Client: The target is a nucleotide pyrophosphohydrolase from Candidatus Thermoplasmatota: MRISEAQRLIREMYFQRDRARGLLGTYLWFIEEVGELAEAMREGEGMEEEFADVLAWLLSLANLVGVDVEGAFLSKYYDKAPGRS

The starting nanobody, numbered sequentially, is: DVQLVESGGGLVQPGGSLRLSCAYSGSIDNILFMDWYRQAPGKERELVAGINVWKYATADSTNYADSVKGRFTISRDSAKNTVYLQMNSLKPEDTAVYYCNAIDDNLLGRYNYWGQGTQVTVSS

Computed backbone of the complex, before any changes:
């Protein structure tokens, strides 16, 4: 699955809810999930689910502000890598 | 402050089309979304369509109420700071006052600015 496809899936599932919650509320949930990932890493249990959840919230934020995450990543890291510009 | 000026409302027969416009001006740099809402007599105001207008957005992002999907299209012209609602296949149930709404949504909170509204009447 490409990042753009995952972002579209998250949009289909959550965009209406995220719009209603607003940018601040969605950002706070993202930060809370980052904390859940940190706890999972400390305990050595549940990390796979928390990585998935952190990614999903990041994609929700990107959907709210109108950013194509895959395109942004390629632009920043692939095109600017040494020997590629 | 943000100022909103709606236009394009009127009387139309069932099956007809109208195009609403909303020009926005003032302190608009932090406006994230522009929405159209409508309110029919005796009913609560409801979201019709929304579009991301943030100046740094790299992709258009639109959403629609189920009752208007496939019939209404929201769009924008960033050069004119104007949002449009193209309304096709109009039904008597679409009769309402349509309001433009600008949403300043950021990490400090959310503020809404409203236009005066424009009447759309679908009647034979």
């Amino acid at each position: 699955m490409r990042i753009s496809e995952a972002q579209r899936l998250i949009r289909e599932m959550y965009f209406q809810r995220d719009r209603a919650r607003g940018l601040l509320g969605t950002y706070l949930w993202f930060i809370e999930e980052v904390g859940e990932l940190a706890e999972a890493m400390r305990e050595g249990e549940g990390m796979e689910e928390e990585f998935a959840d952190v990614l999903a919230w990041l994609l929700s934020l990107a959907n709210l502000v109108g950013v194509d995450v895959e395109g942004a990543f390629l632009s920043k890291y692939y095109d600017k890598a040494p020997g590629r510009s | 402050d943000v100022q909103l000026v709606e236009s394009g409302g009127g009387l139309v027969q069932p099956g007809g089309s109208l195009r609403l416009s909303c020009a926005y001006s003032g302190s608009i740099d932090n406006i994230l979304f522009m929405d159209w809402y409508r309110q029919a007599p005796g009913k609560e105001r409801e979201l019709v369509a929304g579009i991301n207008v943030w100046k740094y957005a790299t992709a258009d992002s639109t959403n629609y109420a189920d009752s208007v999907k496939g019939r209404f299209t929201i769009s924008r012209d960033s050069a004119k700071n104007t949002v449009y609602l193209q309304m096709n296949s109009l039904k008597p149930e679409d009769t309402a006052v349509y309001y433009c709404n600008a949403i300043d949504d950021n990490l400090l909170g959310r503020y809404n600015y409203w236009g005066q509204g424009t009447q759309v009447t679908v009647s034979s």

Consultant: Every structure and binding outcome here is predicted by computer, not measured.

Client: How does F33S+A57L do?

Consultant: It scores below the parent, our starting design, which stays. The binder's Phe33, in CDR1, rests against target Phe15, Arg19 and Leu64, and its Ala57, in CDR2, against target Gly66. The variant cannot be placed reliably. Serine may leave a hollow, or leucine may crowd the loop, but the pair cannot tell us which.

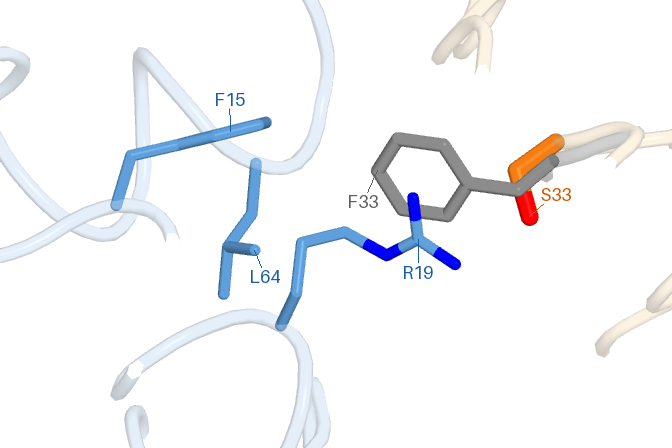
F33S laid onto the parent's pose near target Phe15, Arg19 and Leu64, with the old side chain gray, the new one orange and target residues blue. Here and below, any dashes link polar atoms that lie close in one sampled model; the text goes by what most predictions agree on, which may be fewer bonds.

Client: What about T58A+A59S?

Consultant: This variant is a poorer predicted binder. Both CDR2 residues form backbone hydrogen bonds with target Gly66, and after the change the binding geometry is uncertain. Any side chain here could in principle keep those bonds, so the contacts don't explain the loss.

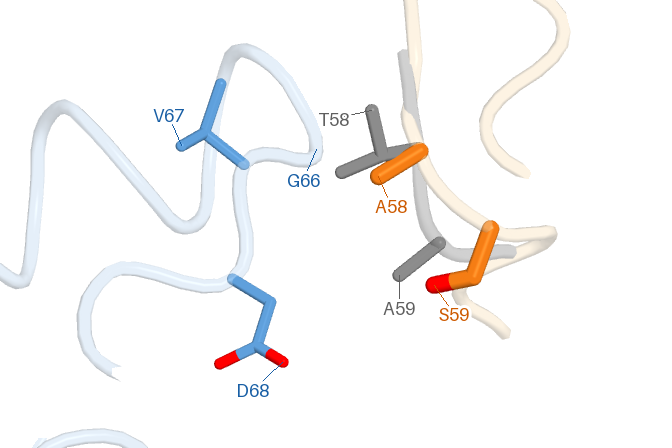
T58A+A59S beside target Gly66, Val67 and Asp68.

Client: And N106T, in CDR3?

Consultant: It scores level with the parent and is not kept. Asparagine and threonine alike only graze target Leu23 and Leu24, so little changes at the interface.

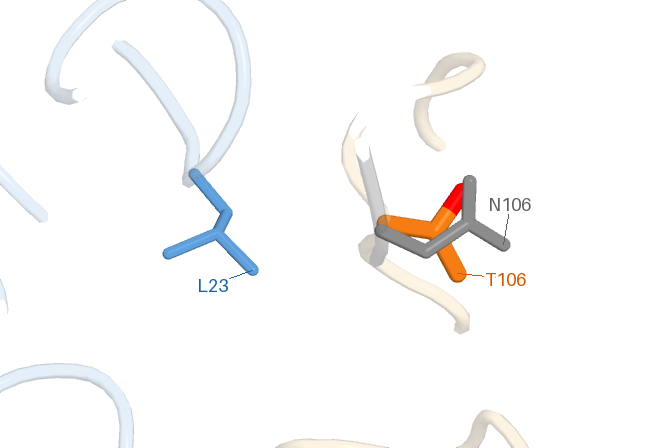
N106T next to target Leu23.

Client: What does I103D do?

Consultant: It is predicted to bind more tightly, and becomes the parent. Ile103, in CDR3, only brushes target Arg19, whereas aspartate forms a salt bridge with it. That arginine already pairs with the binder's Asp35 in the starting design, and a second negative partner probably suits its positive, hydrogen-bond-donating tip better than a hydrocarbon does.

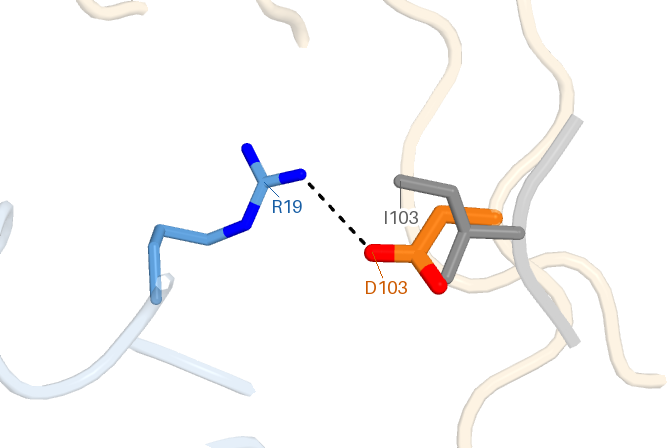
I103D with target Arg19.

Client: How does D105L compare with that parent?

Consultant: It scores far below. Asp105, in CDR3, lies against target Gly22 and Leu23 and hydrogen-bonds to the Leu23 backbone. With leucine, no dependable complex emerges. A nonpolar side chain might seem a match for Leu23, but it cannot make that hydrogen bond, which may be what matters.

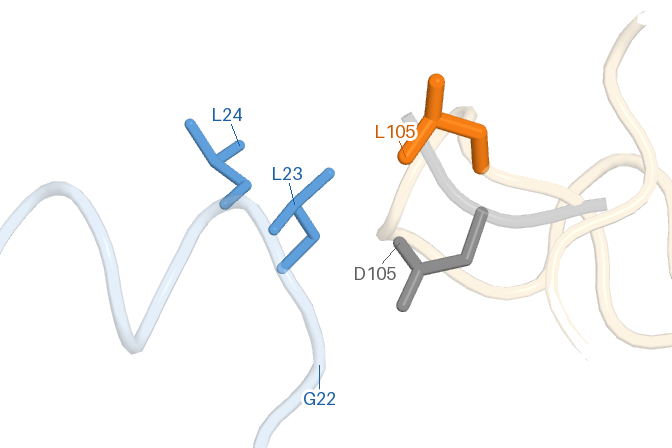
D105L laid onto the parent's pose by target Gly22, Leu23 and Leu24.

Client: What happens with R110H?

Consultant: The variant is predicted to bind much more weakly, with no clear placement on the target. The binder's Arg110, in CDR3, hydrogen-bonds to the backbone of target Arg19 and Ala20, despite the nearby positive charge of Arg19. Histidine should ease that repulsion, but is probably too short to make the same bonds.

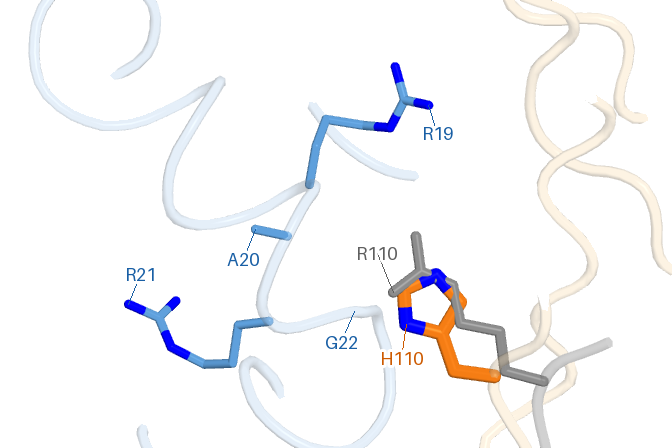
R110H near target Arg19, Ala20, Arg21 and Gly22.

Client: And D105N?

Consultant: It scores about the same as the parent, which stays. Asparagine keeps the hydrogen bond to the target's Leu23 backbone, though the packing against Gly22 and Leu23 goes, as does the contact between binder Leu107 and target Leu24. Set beside D105L, this suggests the hydrogen bond matters more than the negative charge.

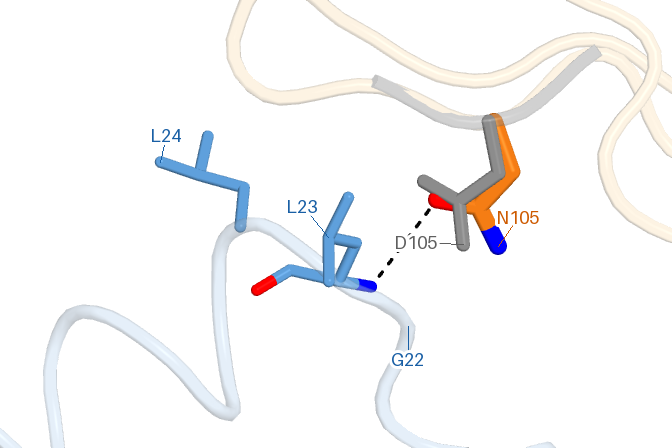
D105N beside target Gly22, Leu23 and Leu24.

Client: What about T58N+D105W?

Consultant: That is a much poorer predicted binder, and its position on the target is unresolved. In the parent, Thr58 bonds backbone to backbone with target Gly66, and Asp105 bonds to the Leu23 backbone. Bulky tryptophan is an unlikely stand-in for aspartate, but T58N may contribute too.

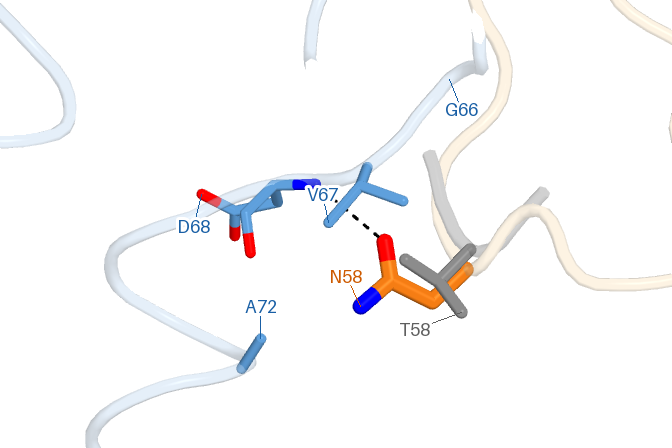
T58N with target Gly66, Val67, Asp68 and Ala72.

Client: How does R110T fare?

Consultant: It scores far below the parent and yields no trustworthy arrangement. Threonine can donate a hydrogen bond, but presumably cannot span the gap that arginine bridges to the backbone of target Arg19 and Ala20.

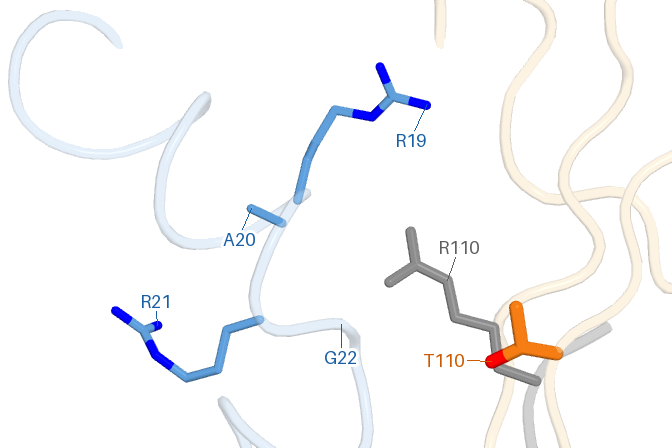
R110T near target Arg19, Ala20, Arg21 and Gly22.

Client: And L32F, in CDR1?

Consultant: The variant is predicted to bind far more weakly. The binder's Leu32 makes only light contact with target Leu64 and Val65, yet phenylalanine leaves the docking uncertain. A rigid ring may not fit there, though such a slight contact hardly explains so large a drop.

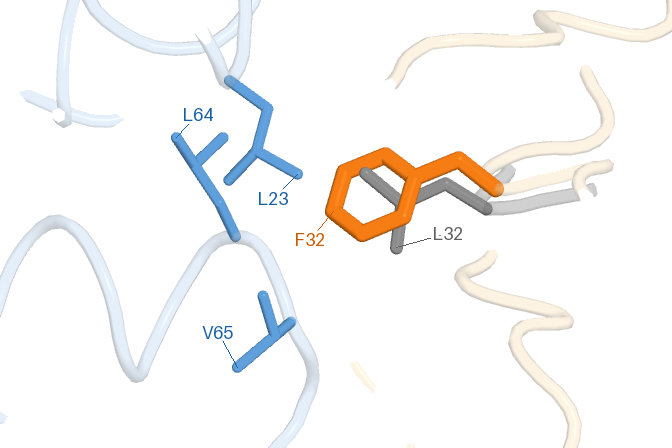
L32F beside target Leu23, Leu64 and Val65.

Client: What does L107Y do?

Consultant: It scores below the parent. Leu107, in CDR3, nestles against target Leu23, Leu24 and Tyr27, while tyrosine keeps no consistent contact with the target. This largely nonpolar helical patch seems to suit a compact, branched side chain better than a larger ring with a polar tip.

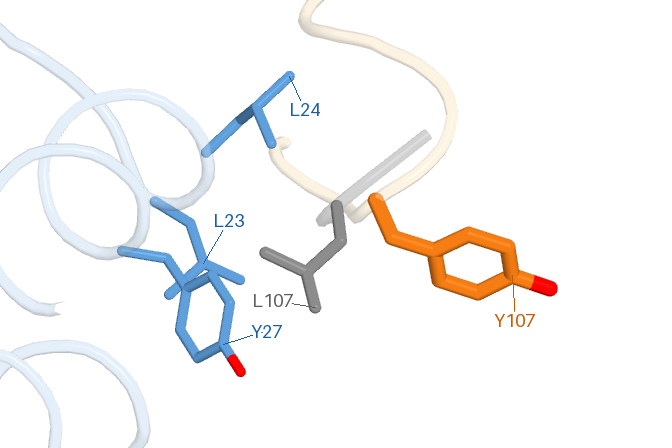
L107Y by target Leu23, Leu24 and Tyr27.

Client: What about F33L?

Consultant: It is a far poorer predicted binder, without a convincing bound position. In this parent, Phe33 lies against target Phe15 and Arg19. Leucine is still hydrophobic, so the loss suggests that the size or flat face of the ring matters, as it often does against aromatic and arginine side chains.

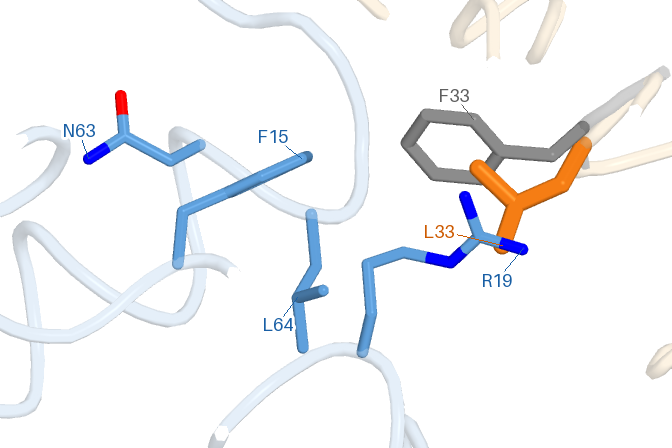
F33L laid onto the parent's pose near target Phe15, Arg19, Asn63 and Leu64.

Client: And D103G?

Consultant: This one scores far below the parent, and the complex is poorly defined. Glycine removes the side chain that forms a salt bridge with target Arg19, and may also loosen CDR3. Of the residues tried at 103, the predictions prefer aspartate, the only one able to pair with that charge.

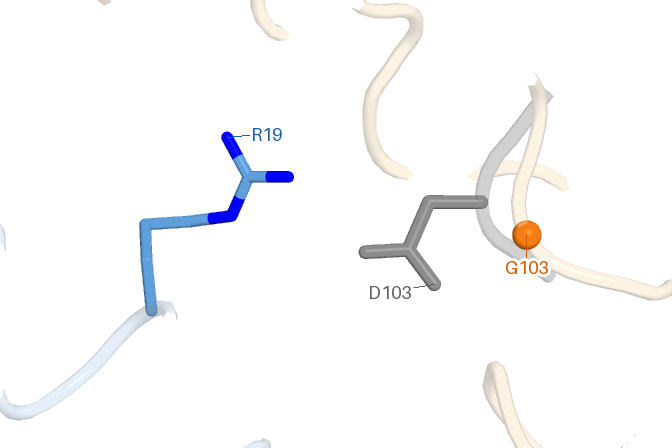
D103G laid onto the parent's pose with target Arg19.

Client: How does N106T do on the parent carrying Asp103?

Consultant: Here it is predicted to bind more tightly, and it is carried forward. Both residues still only skim target Leu23 and Leu24, so the contacts don't explain the gain. The same substitution was neutral earlier, which could reflect a dependence on Asp103 or just variability in the predictions.

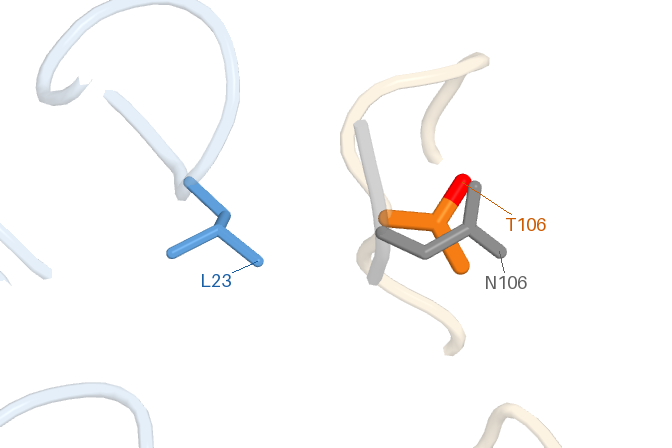
N106T next to target Leu23.

Client: What about N30S+D104A?

Consultant: It scores above the parent and replaces it. Neither position 30, in CDR1, nor 104, in CDR3, touches the target consistently before or after. The effect may be indirect, through loop shape or overall charge, and neither substitution can be credited alone.

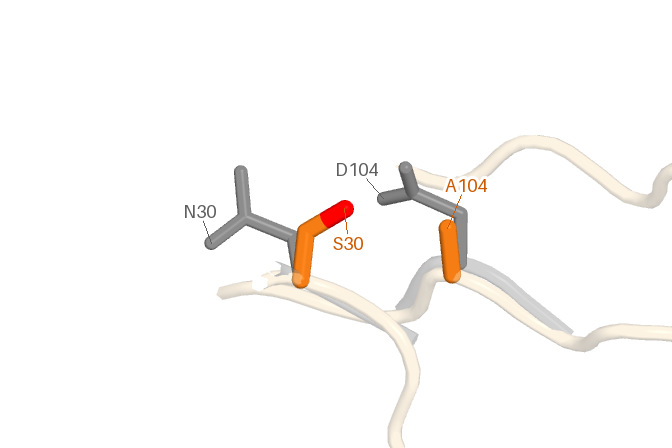
N30S+D104A, with no target residue close enough to be drawn.

Client: And T106Q+R110L?

Consultant: The variant is predicted to bind much more weakly, and where it sits is unclear. Thr106 is only marginally in contact with target Leu23 and Leu24, whereas Arg110 makes backbone hydrogen bonds that leucine cannot. The other substitutions at 110 make R110L the likelier cause, but T106Q is not tested alone.

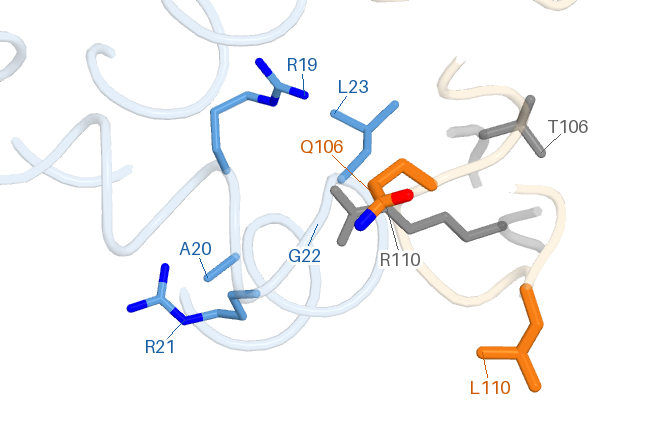
T106Q+R110L laid onto the parent's pose near target Arg19, Ala20, Arg21, Gly22 and Leu23.

Client: How does T58R compare?

Consultant: It is a poorer predicted binder. Arginine keeps the backbone hydrogen bond to target Gly66, but binder Ala57 loses its packing against that glycine, and binder Leu32 comes away from target Leu64. The long side chain may shift how CDR2 and CDR1 sit on the target.

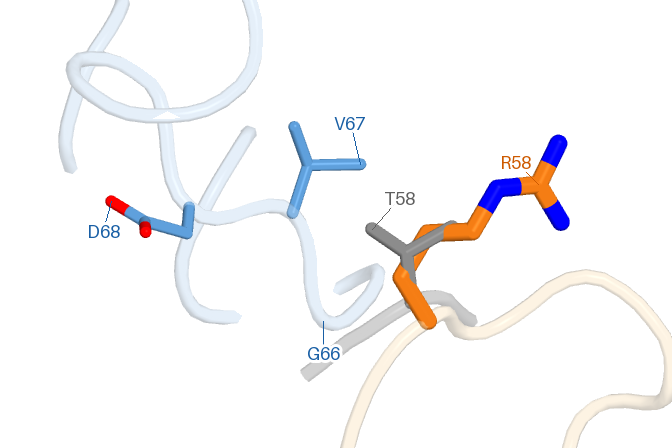
T58R beside target Gly66, Val67 and Asp68.

Client: And R110G?

Consultant: It scores far below the parent, with no reliable fit to the target. Glycine has no side chain to reach the backbone of target Arg19 and Ala20. Every replacement tried at 110 removes the like-charge pairing with Arg19, yet all these variants fall steeply, suggesting that the hydrogen bonds outweigh the repulsion.

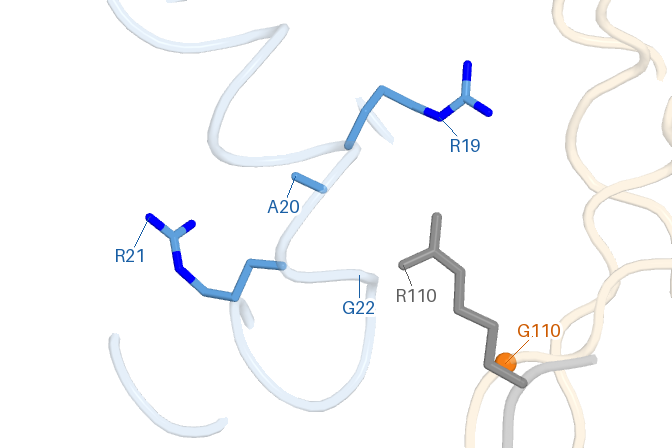
R110G laid onto the parent's pose near target Arg19, Ala20, Arg21 and Gly22.

Client: Which design is best overall?

Consultant: The one carrying N30S+I103D+D104A+N106T. It scores far above the starting design, although its predicted interface is only moderately certain. Its sequence is: DVQLVESGGGLVQPGGSLRLSCAYSGSIDSILFMDWYRQAPGKERELVAGINVWKYATADSTNYADSVKGRFTISRDSAKNTVYLQMNSLKPEDTAVYYCNADADTLLGRYNYWGQGTQVTVSS

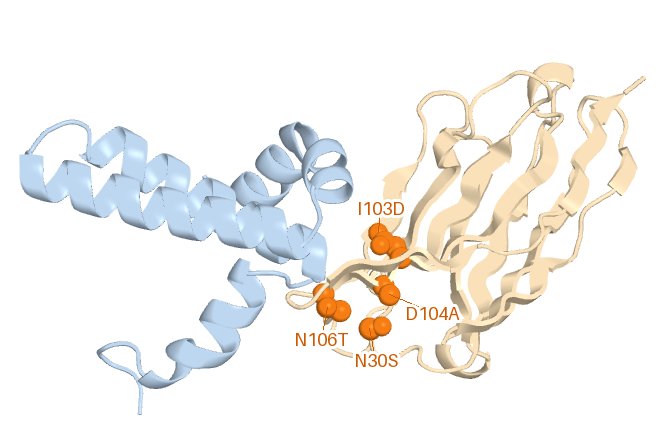
The whole final complex, with the target pale blue, the binder pale orange and the side chains that differ from the start as orange spheres.

Client: What does this target want from a binder?

Consultant: The predictions favor surrounding target Arg19, with binder Asp35 and Asp103 pairing with its charge, the ring of Phe33 lying against it and Phe15, and Arg110 reaching its backbone and that of Ala20. Near target Leu23, they favor a small hydrogen-bonding residue at binder position 105, aspartate or asparagine, and leucine at 107 for the patch that includes Leu24 and Tyr27.

Along target Leu64 to Gly66, they favor keeping binder Leu32, Ala57, Thr58 and Ala59, the last two bonding through their backbones. Binder Asn52 and Trp54 also meet that stretch, while framework residues Ser61, Thr62 and Asn63 meet target Arg11 and Phe15, but none of these five was varied.

The predictions disfavor shortening Arg110, shrinking Phe33, removing the acid at 103, or placing leucine at 105, arginine at 58 or aromatic rings at 32 and 107. They favor Thr106 and the pair Ser30 and Ala104, for reasons the contacts leave open.